The starting design is a 115-residue nanobody (VHH) modelled against a cupin type-1 domain-containing protein from Pelagomonas calceolata. All structures and effects on binding are computed rather than measured.

Target sequence: MASPDVVCQPCGSALGAPTKEFGGAKMWLKKDLPDGRQVQRIFIPKGFDWVKTISPMLSKAGEGPVMWCPVTHFGYLESGSMGIKFKDDPDNIKIIKAGETYLVPPGHIPVMNEDAVMVEFTQDTTYTSAEVQAKMKD

Starting binder sequence: QVQLVESGGGLVQAGGSLRLSCAASGFTVGDNAMAWYRQAPGKEREWVAAIWSYKDIIKYADSVKGRFTISRDNAKNTVYLQMNSLKPEDTAVYYCYVFPGNEYWGQGTQVTVSA

Folding the sequences together gives this model.
């Protein structure tokens, strides 16, 4: 029996072309792991506008617009910083800095004052379903 | 200061048409996601249509699809809702809304559709 492959892309500095690009953001995705696990490496540029770029992709026809990210994010900020604006406390922007791990509950949007790179671990398919991935083809 | 002013509501018979306008100031309509919502008496405010600045993506609630058309005129900084084939169920106050994570609503315009 062959030993298991213990390295899950997207890790390391030698990543190939991103799986998807949108609004200047880039995602390197590893899925089809046991128990529905996914690993995502994400680049989000300074000035990224989540409502402009992501909201329409998550907003399904016939349903109301998705104005706030509905996903819990569990990850590690590799470089830069990421501001988080919460629906329930919008004047109090929380800052995640490089080297920090984070768990961000639903009802937020990012506020990007500099470029950031992060690695996230999830079983949620909201951003990575075939339907949403097809909408991210530009 | 952000301001949204809806107009164009009124009384119309079923099967008729109305065009609502939402004049915006304090921001650029073409750079923002915009939406129409409506609220009937005794009901929660419900989404009707949205237009995003990204690729001019447009989406509608199922109850109005094929009858209503959202559009914008960037030169006039205005969003429109063309409502055709109106039904009594469309009776509501219609509100314009702007997204960039802030809750800015207009004062609303009354639409009444008689049988």
């Amino acid at each position: 029996m062959a030993s298991p492959d213990v390295v899950c892309q997207p890790c390391g500095s030698a990543l190939g072309a991103p799986t998807k690009e949108f609004g200047g953001a880039k995602m390197w995705l590893k899925k089809d792991l046991p128990d529905g696990r996914q690993v995502q490496r994400i680049f989000i540029p300074k000035g990224f506008d989540w409502v402009k770029t992501i909201s329409p992709m998550l907003s399904k026809a016939g349903e109301g617009p998705v104005m706030w990210c509905p996903v819990t994010h569990f990850g590690y900020l590799e470089s830069g910083s990421m501001g988080i604006k919460f629906k329930d406390d919008p004047d109090n922007i929380k800052i995640i800095k490089a080297g920090e791990t984070y768990l961000v509950p639903p009802g937020h949007i990012p506020v990007m004052n500099e470029d950031a790179v992060m690695v996230e671990f999830t079983q949620d398919t909201t951003y990575t379903s075939a339907e949403v991935q097809a909408k991210m083809k530009d | 200061q952000v301001q949204l002013v809806e107009s164009g509501g009124g009384l119309v018979q079923a099967g008729g048409s109305l065009r609502l306008s939402c004049a915006a100031s304090g921001f650029t309509v073409g750079d923002n996601a915009m939406a129409w919502y409506r609220q009937a008496p005794g009901k929660e405010r419900e989404w009707v249509a949205a237009i995003w600045s990204y690729k001019d993506i447009i989406k509608y609630a199922d109850s109005v699809k094929g009858r209503f058309t959202i559009s914008r005129d960037n030169a006039k900084n205005t969003v429109y809702l063309q409502m055709n084939s109106l039904k009594p169920e469309d009776t509501a106050v219609y509100y314009c809304y702007v997204f960039p994570g802030n809750e800015y609503w207009g004062q609303g315009t009354q639409v009444t559709v008689s049988a």

Numbering is sequential along each chain, not by an antibody scheme. In the binder's CDR2, W52 hydrogen-bonds to target S55 and lies against P56, S59 and P65, while binder I57 also meets P56. Framework W47 covers the target loop at E63, G64 and P65. In CDR3, Y97 rests on target M67, and F99 on target V51, P65 and M67. Each design is built from and compared with the best so far, called the reference.

## Design 1: Y54D/G101T

Binder Y54, in CDR2, contacts target K52 and M57 and hydrogen-bonds to D138; G101, in CDR3, has no persistent partner. Y54D/G101T is predicted to bind better than the starting design and becomes the reference. D54 gives up the tyrosine's contacts, while T101 gains a backbone hydrogen bond to target K85. Threonine may steady the loop by replacing a flexible glycine, although neither substitution is tested alone.

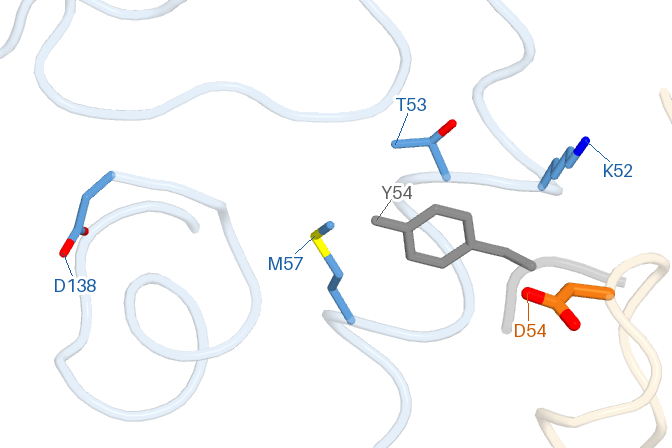
Y54D is shown near target K52, T53, M57 and D138, with the old side chain gray, the new one orange and target residues blue. Throughout, dashed lines are the polar contacts of just the one model drawn; the text follows the consensus of the predictions, so the two can differ.

## Design 2: A50Y/T101M

Binder A50, in CDR2, grazes target P65, and T101 holds the backbone bond to target K85. A50Y/T101M is predicted to bind far more weakly than the reference and is not kept. The model yields no reliable placement. One possibility is that tyrosine is too large for the space beside P65.

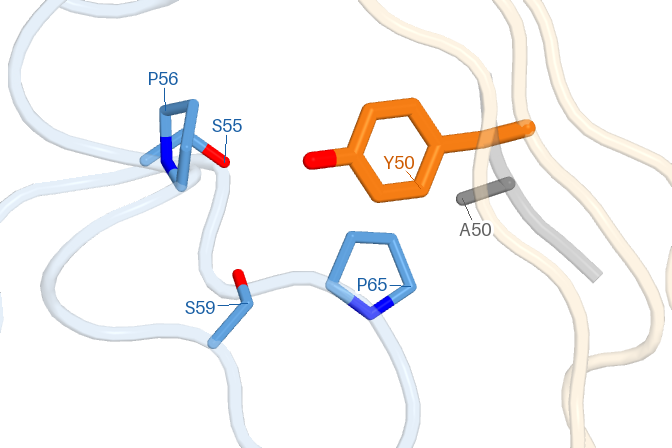
A50Y is shown with target S55, P56, S59 and P65.

## Design 3: F99Y/E103I

In CDR3, F99 lies against target V51, P65 and M67, and E103 lightly touches target W68. F99Y/E103I gives what is expected to be a poorer binder, so the reference stands. Y99 retains only M67 and I103 has no lasting contact, although binder P100 now meets target I109. The added hydroxyl may suit this largely nonpolar patch poorly.

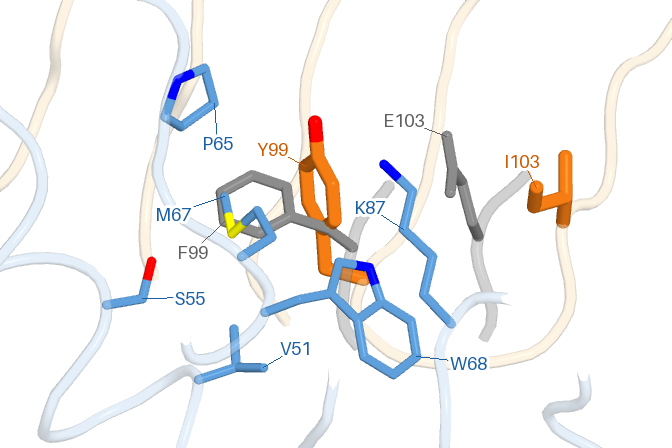
F99Y/E103I is shown with target V51, S55, P65, M67, W68 and K87.

## Design 4: A33W/F99L

Binder A33, in CDR1, just reaches target V51, part of the patch under binder F99. Against the reference, A33W/F99L is computed to be far worse and is dropped. Its binding geometry is uncertain. Tryptophan may crowd the patch, leucine may cover it less fully than an aromatic ring, or both.

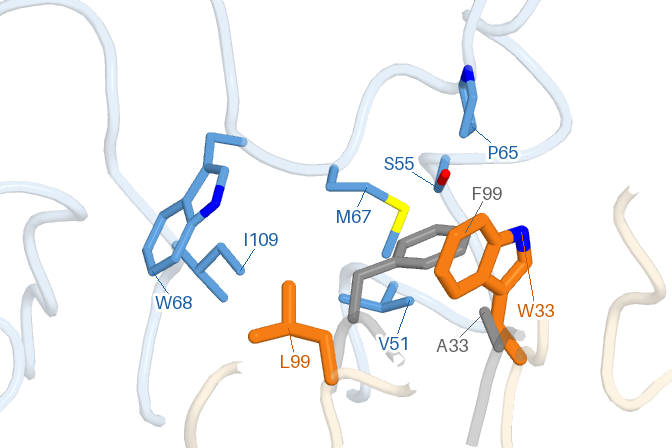
A33W/F99L is shown with target V51, S55, P65, M67, W68 and I109.

## Design 5: K59D/T101R

Binder K59, in CDR2, hydrogen-bonds to the backbone of target S59 but sits near the like-charged target K135; binder T101 bonds to target K85. K59D/T101R is predicted to bind more weakly than the reference and is set aside. D59 instead contacts target A61 and hydrogen-bonds to the G62 backbone, R101 loses K85, and binder P100 gains target V51 and I109. The original hydrogen bonds may be worth more than relief of the charge repulsion.

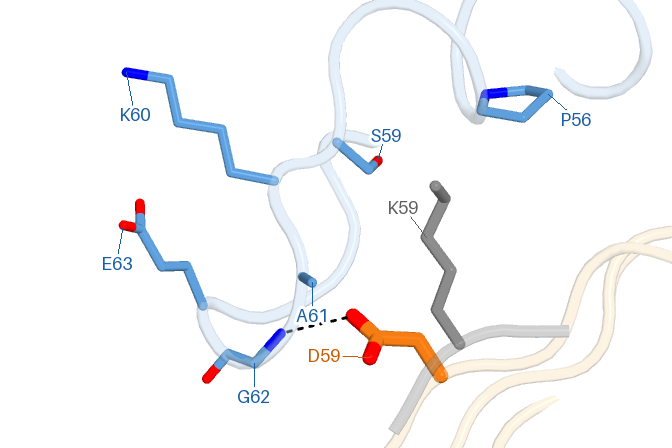
K59D is shown with target P56, S59, K60, A61, G62 and E63.

## Design 6: P100A/N102R

In CDR3, P100 brushes target V51 and N102 has no stable contact. P100A/N102R gives a far better predicted binder, which becomes the reference. A100 makes no steady contact, but R102 lies on target P90 and forms a salt bridge with D91. Binder K59 also gains a hydrogen bond to the target P56 backbone, and binder E103 settles against target W68. The charge pair plausibly anchors CDR3, and removing proline may help the loop adjust.

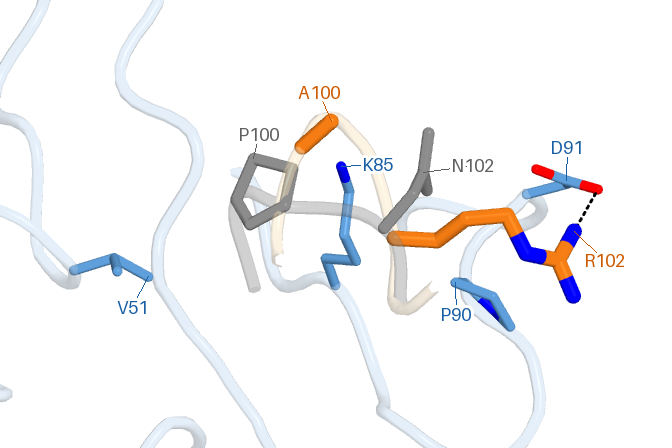
P100A/N102R is shown with target V51, K85, P90 and D91.

## Design 7: Y97F/R102W

Binder Y97 rests on target M67, and R102 engages target P90 and D91. Relative to the reference, Y97F/R102W is modelled as far worse and is discarded. F97 keeps M67, whereas W102 only skims target K85. Binder A33 and W52 lose their contacts with M67, and binder F99 loses target I109. Removal of the polar partner for D91 is the likeliest explanation.

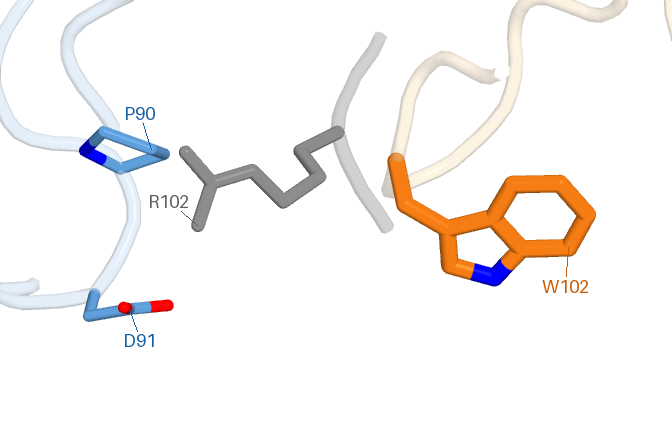
R102W is shown with target P90 and D91.

## Design 8: A33N/S53D

In the reference, binder A33 contacts target M67, and S53, in CDR2, grazes target K52. A33N/S53D is predicted to bind far more weakly and is not kept. Although aspartate could in principle pair with K52, no dependable complex emerges, so contacts cannot explain the result. A larger, polar residue may fit poorly beside M67.

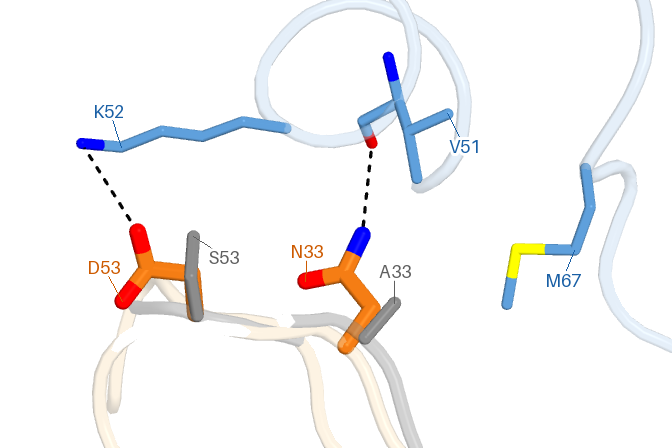
A33N/S53D is shown with target V51, K52 and M67.

## Design 9: S53P/R102L

Binder S53 makes marginal contact with target K52, while R102 pairs with target D91. With S53P/R102L the binder is expected to be far poorer, and the reference stands. P53 sits against K52, but L102 finds no steady partner. Other contacts shift: for example, binder W52 gains a hydrogen bond to the target V51 backbone, while binder K59 loses its bond to P56. Leucine's inability to pair with D91 probably contributes, and proline may also distort CDR2.

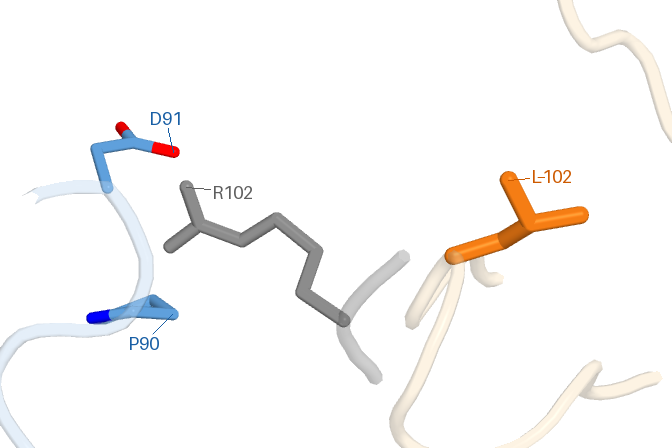
R102L is shown with target P90 and D91.

## Design 10: W52M/S53W

Binder W52 hydrogen-bonds to target S55 and spans P56, S59, P65 and M67; neighbouring S53 just reaches target K52. Against the reference, W52M/S53W is computed to be far worse and is dropped. The binder cannot be placed reliably. Methionine lacks the broad ring and hydrogen-bond donor of tryptophan, and a tryptophan one position along apparently does not compensate.

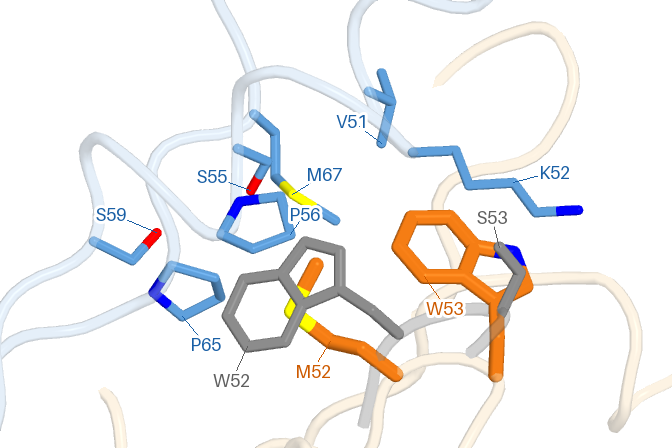
W52M/S53W is shown with target V51, K52, S55, P56, S59, P65 and M67.

## Design 11: I57S/F99Y

Binder I57 leans on target P56, and F99 now contacts target V51, M67, W68 and I109. I57S/F99Y is predicted to bind far more weakly than the reference and is set aside. S57 scarcely reaches P56, while Y99 gains a hydrogen bond to target K85 but loses M67. Binder W52 also loses M67, and binder K59 its bond to P56. The new hydrogen bond seems not to repay the reduced nonpolar packing.

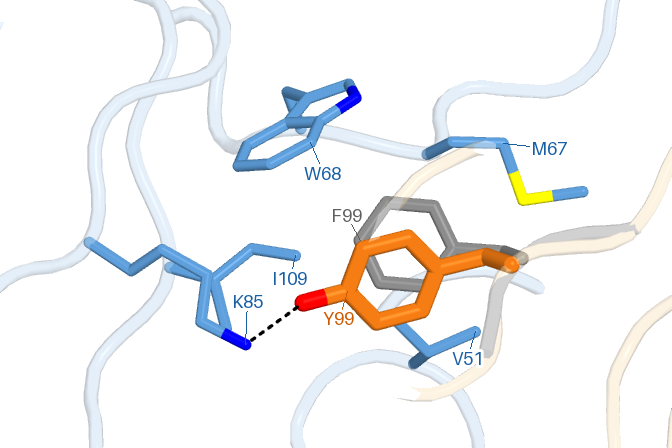
F99Y is shown with target V51, M67, W68, K85 and I109.

## Design 12: W52T/T101Q

Binder W52 bridges the target helix at S55 and the loop at P65, while T101 bonds to target K85. W52T/T101Q gives a far poorer predicted binder, leaving the reference unchanged. No trustworthy arrangement is obtained. Threonine is probably too small to span both surfaces, though glutamine may add to the loss.

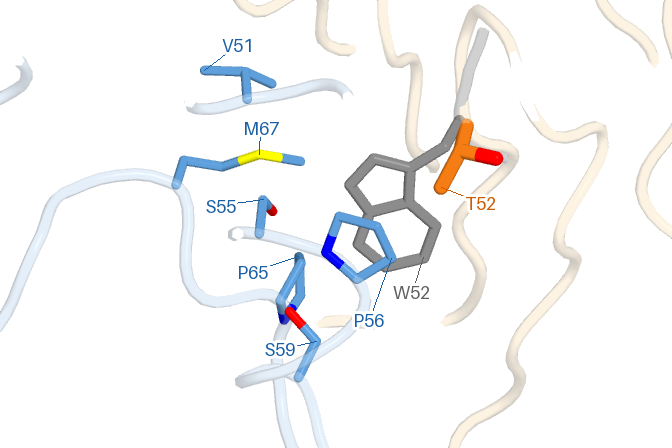
W52T, laid onto the earlier design's pose, is shown with target V51, S55, P56, S59, P65 and M67.

## Design 13: W52T/T101E

The bridging binder W52 again becomes threonine, and T101, beside target K85, becomes glutamate. Relative to the reference, W52T/T101E is modelled as far worse and is discarded. Its placement is again unresolved. A negative charge near K85 brings no apparent rescue, consistent with the missing tryptophan being the shared problem.

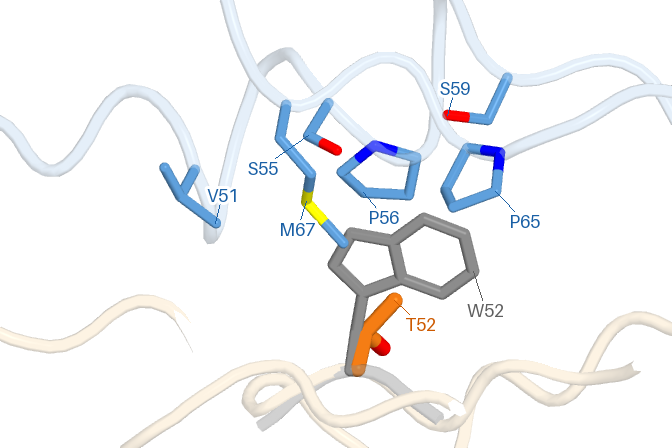
W52T is overlaid on the earlier design's pose, with target V51, S55, P56, S59, P65 and M67.

## Design 14: T101S/R102H

Binder T101 bonds to target K85, and R102 contacts target P90 and D91. T101S/R102H is predicted to bind about as strongly as the reference, which is retained. S101 preserves the backbone bond, while H102 touches both P90 and D91 and hydrogen-bonds to the latter. This suggests that a hydrogen bond to D91 can stand in for the salt bridge.

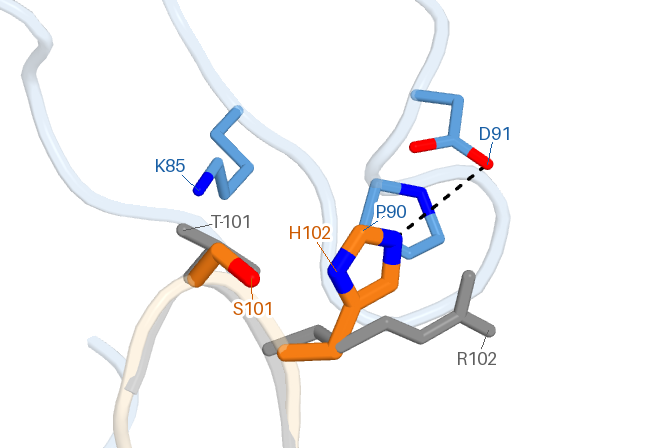
T101S/R102H is shown with target K85, P90 and D91.

## Design 15: A50I/R102K

Binder A50 now rests on target P65, and R102 pairs with target D91. With A50I/R102K the binder is expected to be better, and it becomes the reference. I50 reaches both P65 and M67, and K102 keeps the P90 contact and the salt bridge. Binder W52 gains target V51, and binder D54 gains target K52. Binder A33 and W52 release M67, and binder K59 no longer packs against S59. Isoleucine may fill space that tyrosine would overfill, although its effect is not separated from that of lysine.

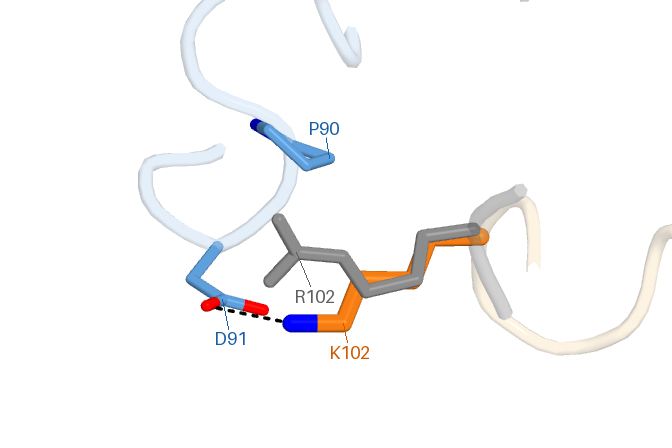
R102K is shown with target P90 and D91.

## Final design and interface preferences

Design 15 is the best overall. It carries A50I/Y54D/P100A/G101T/N102K and is predicted to bind far better than the starting design, with a confidently modelled interface.

Final binder sequence: QVQLVESGGGLVQAGGSLRLSCAASGFTVGDNAMAWYRQAPGKEREWVAIIWSDKDIIKYADSVKGRFTISRDNAKNTVYLQMNSLKPEDTAVYYCYVFATKEYWGQGTQVTVSA

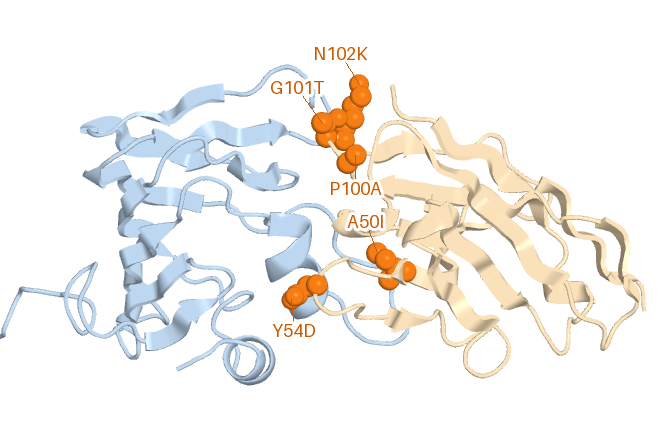
The final complex is shown with the target pale blue, the binder pale orange and side chains that differ from the start as orange spheres.

The predictions favour a nonpolar binder surface over target V51, P56, P65 and M67: tryptophan at 52, phenylalanine at 99 and isoleucine at 50 and 57, flanked by W47 and Y97. At the polar edge, they favour lysine, arginine or histidine at binder position 102 to engage target D91. They also favour threonine or serine at 101, with its backbone bonded to target K85, and retention of binder K59. Binder Y54 and P100 appear dispensable.

The predictions disfavour replacing binder W52 or F99, hydrophobic residues at 102, long side chains at 101, tyrosine at 50, serine at 57, and anything larger than the original residues at 33 and 53. Because every design changes two positions, these individual preferences remain inferences.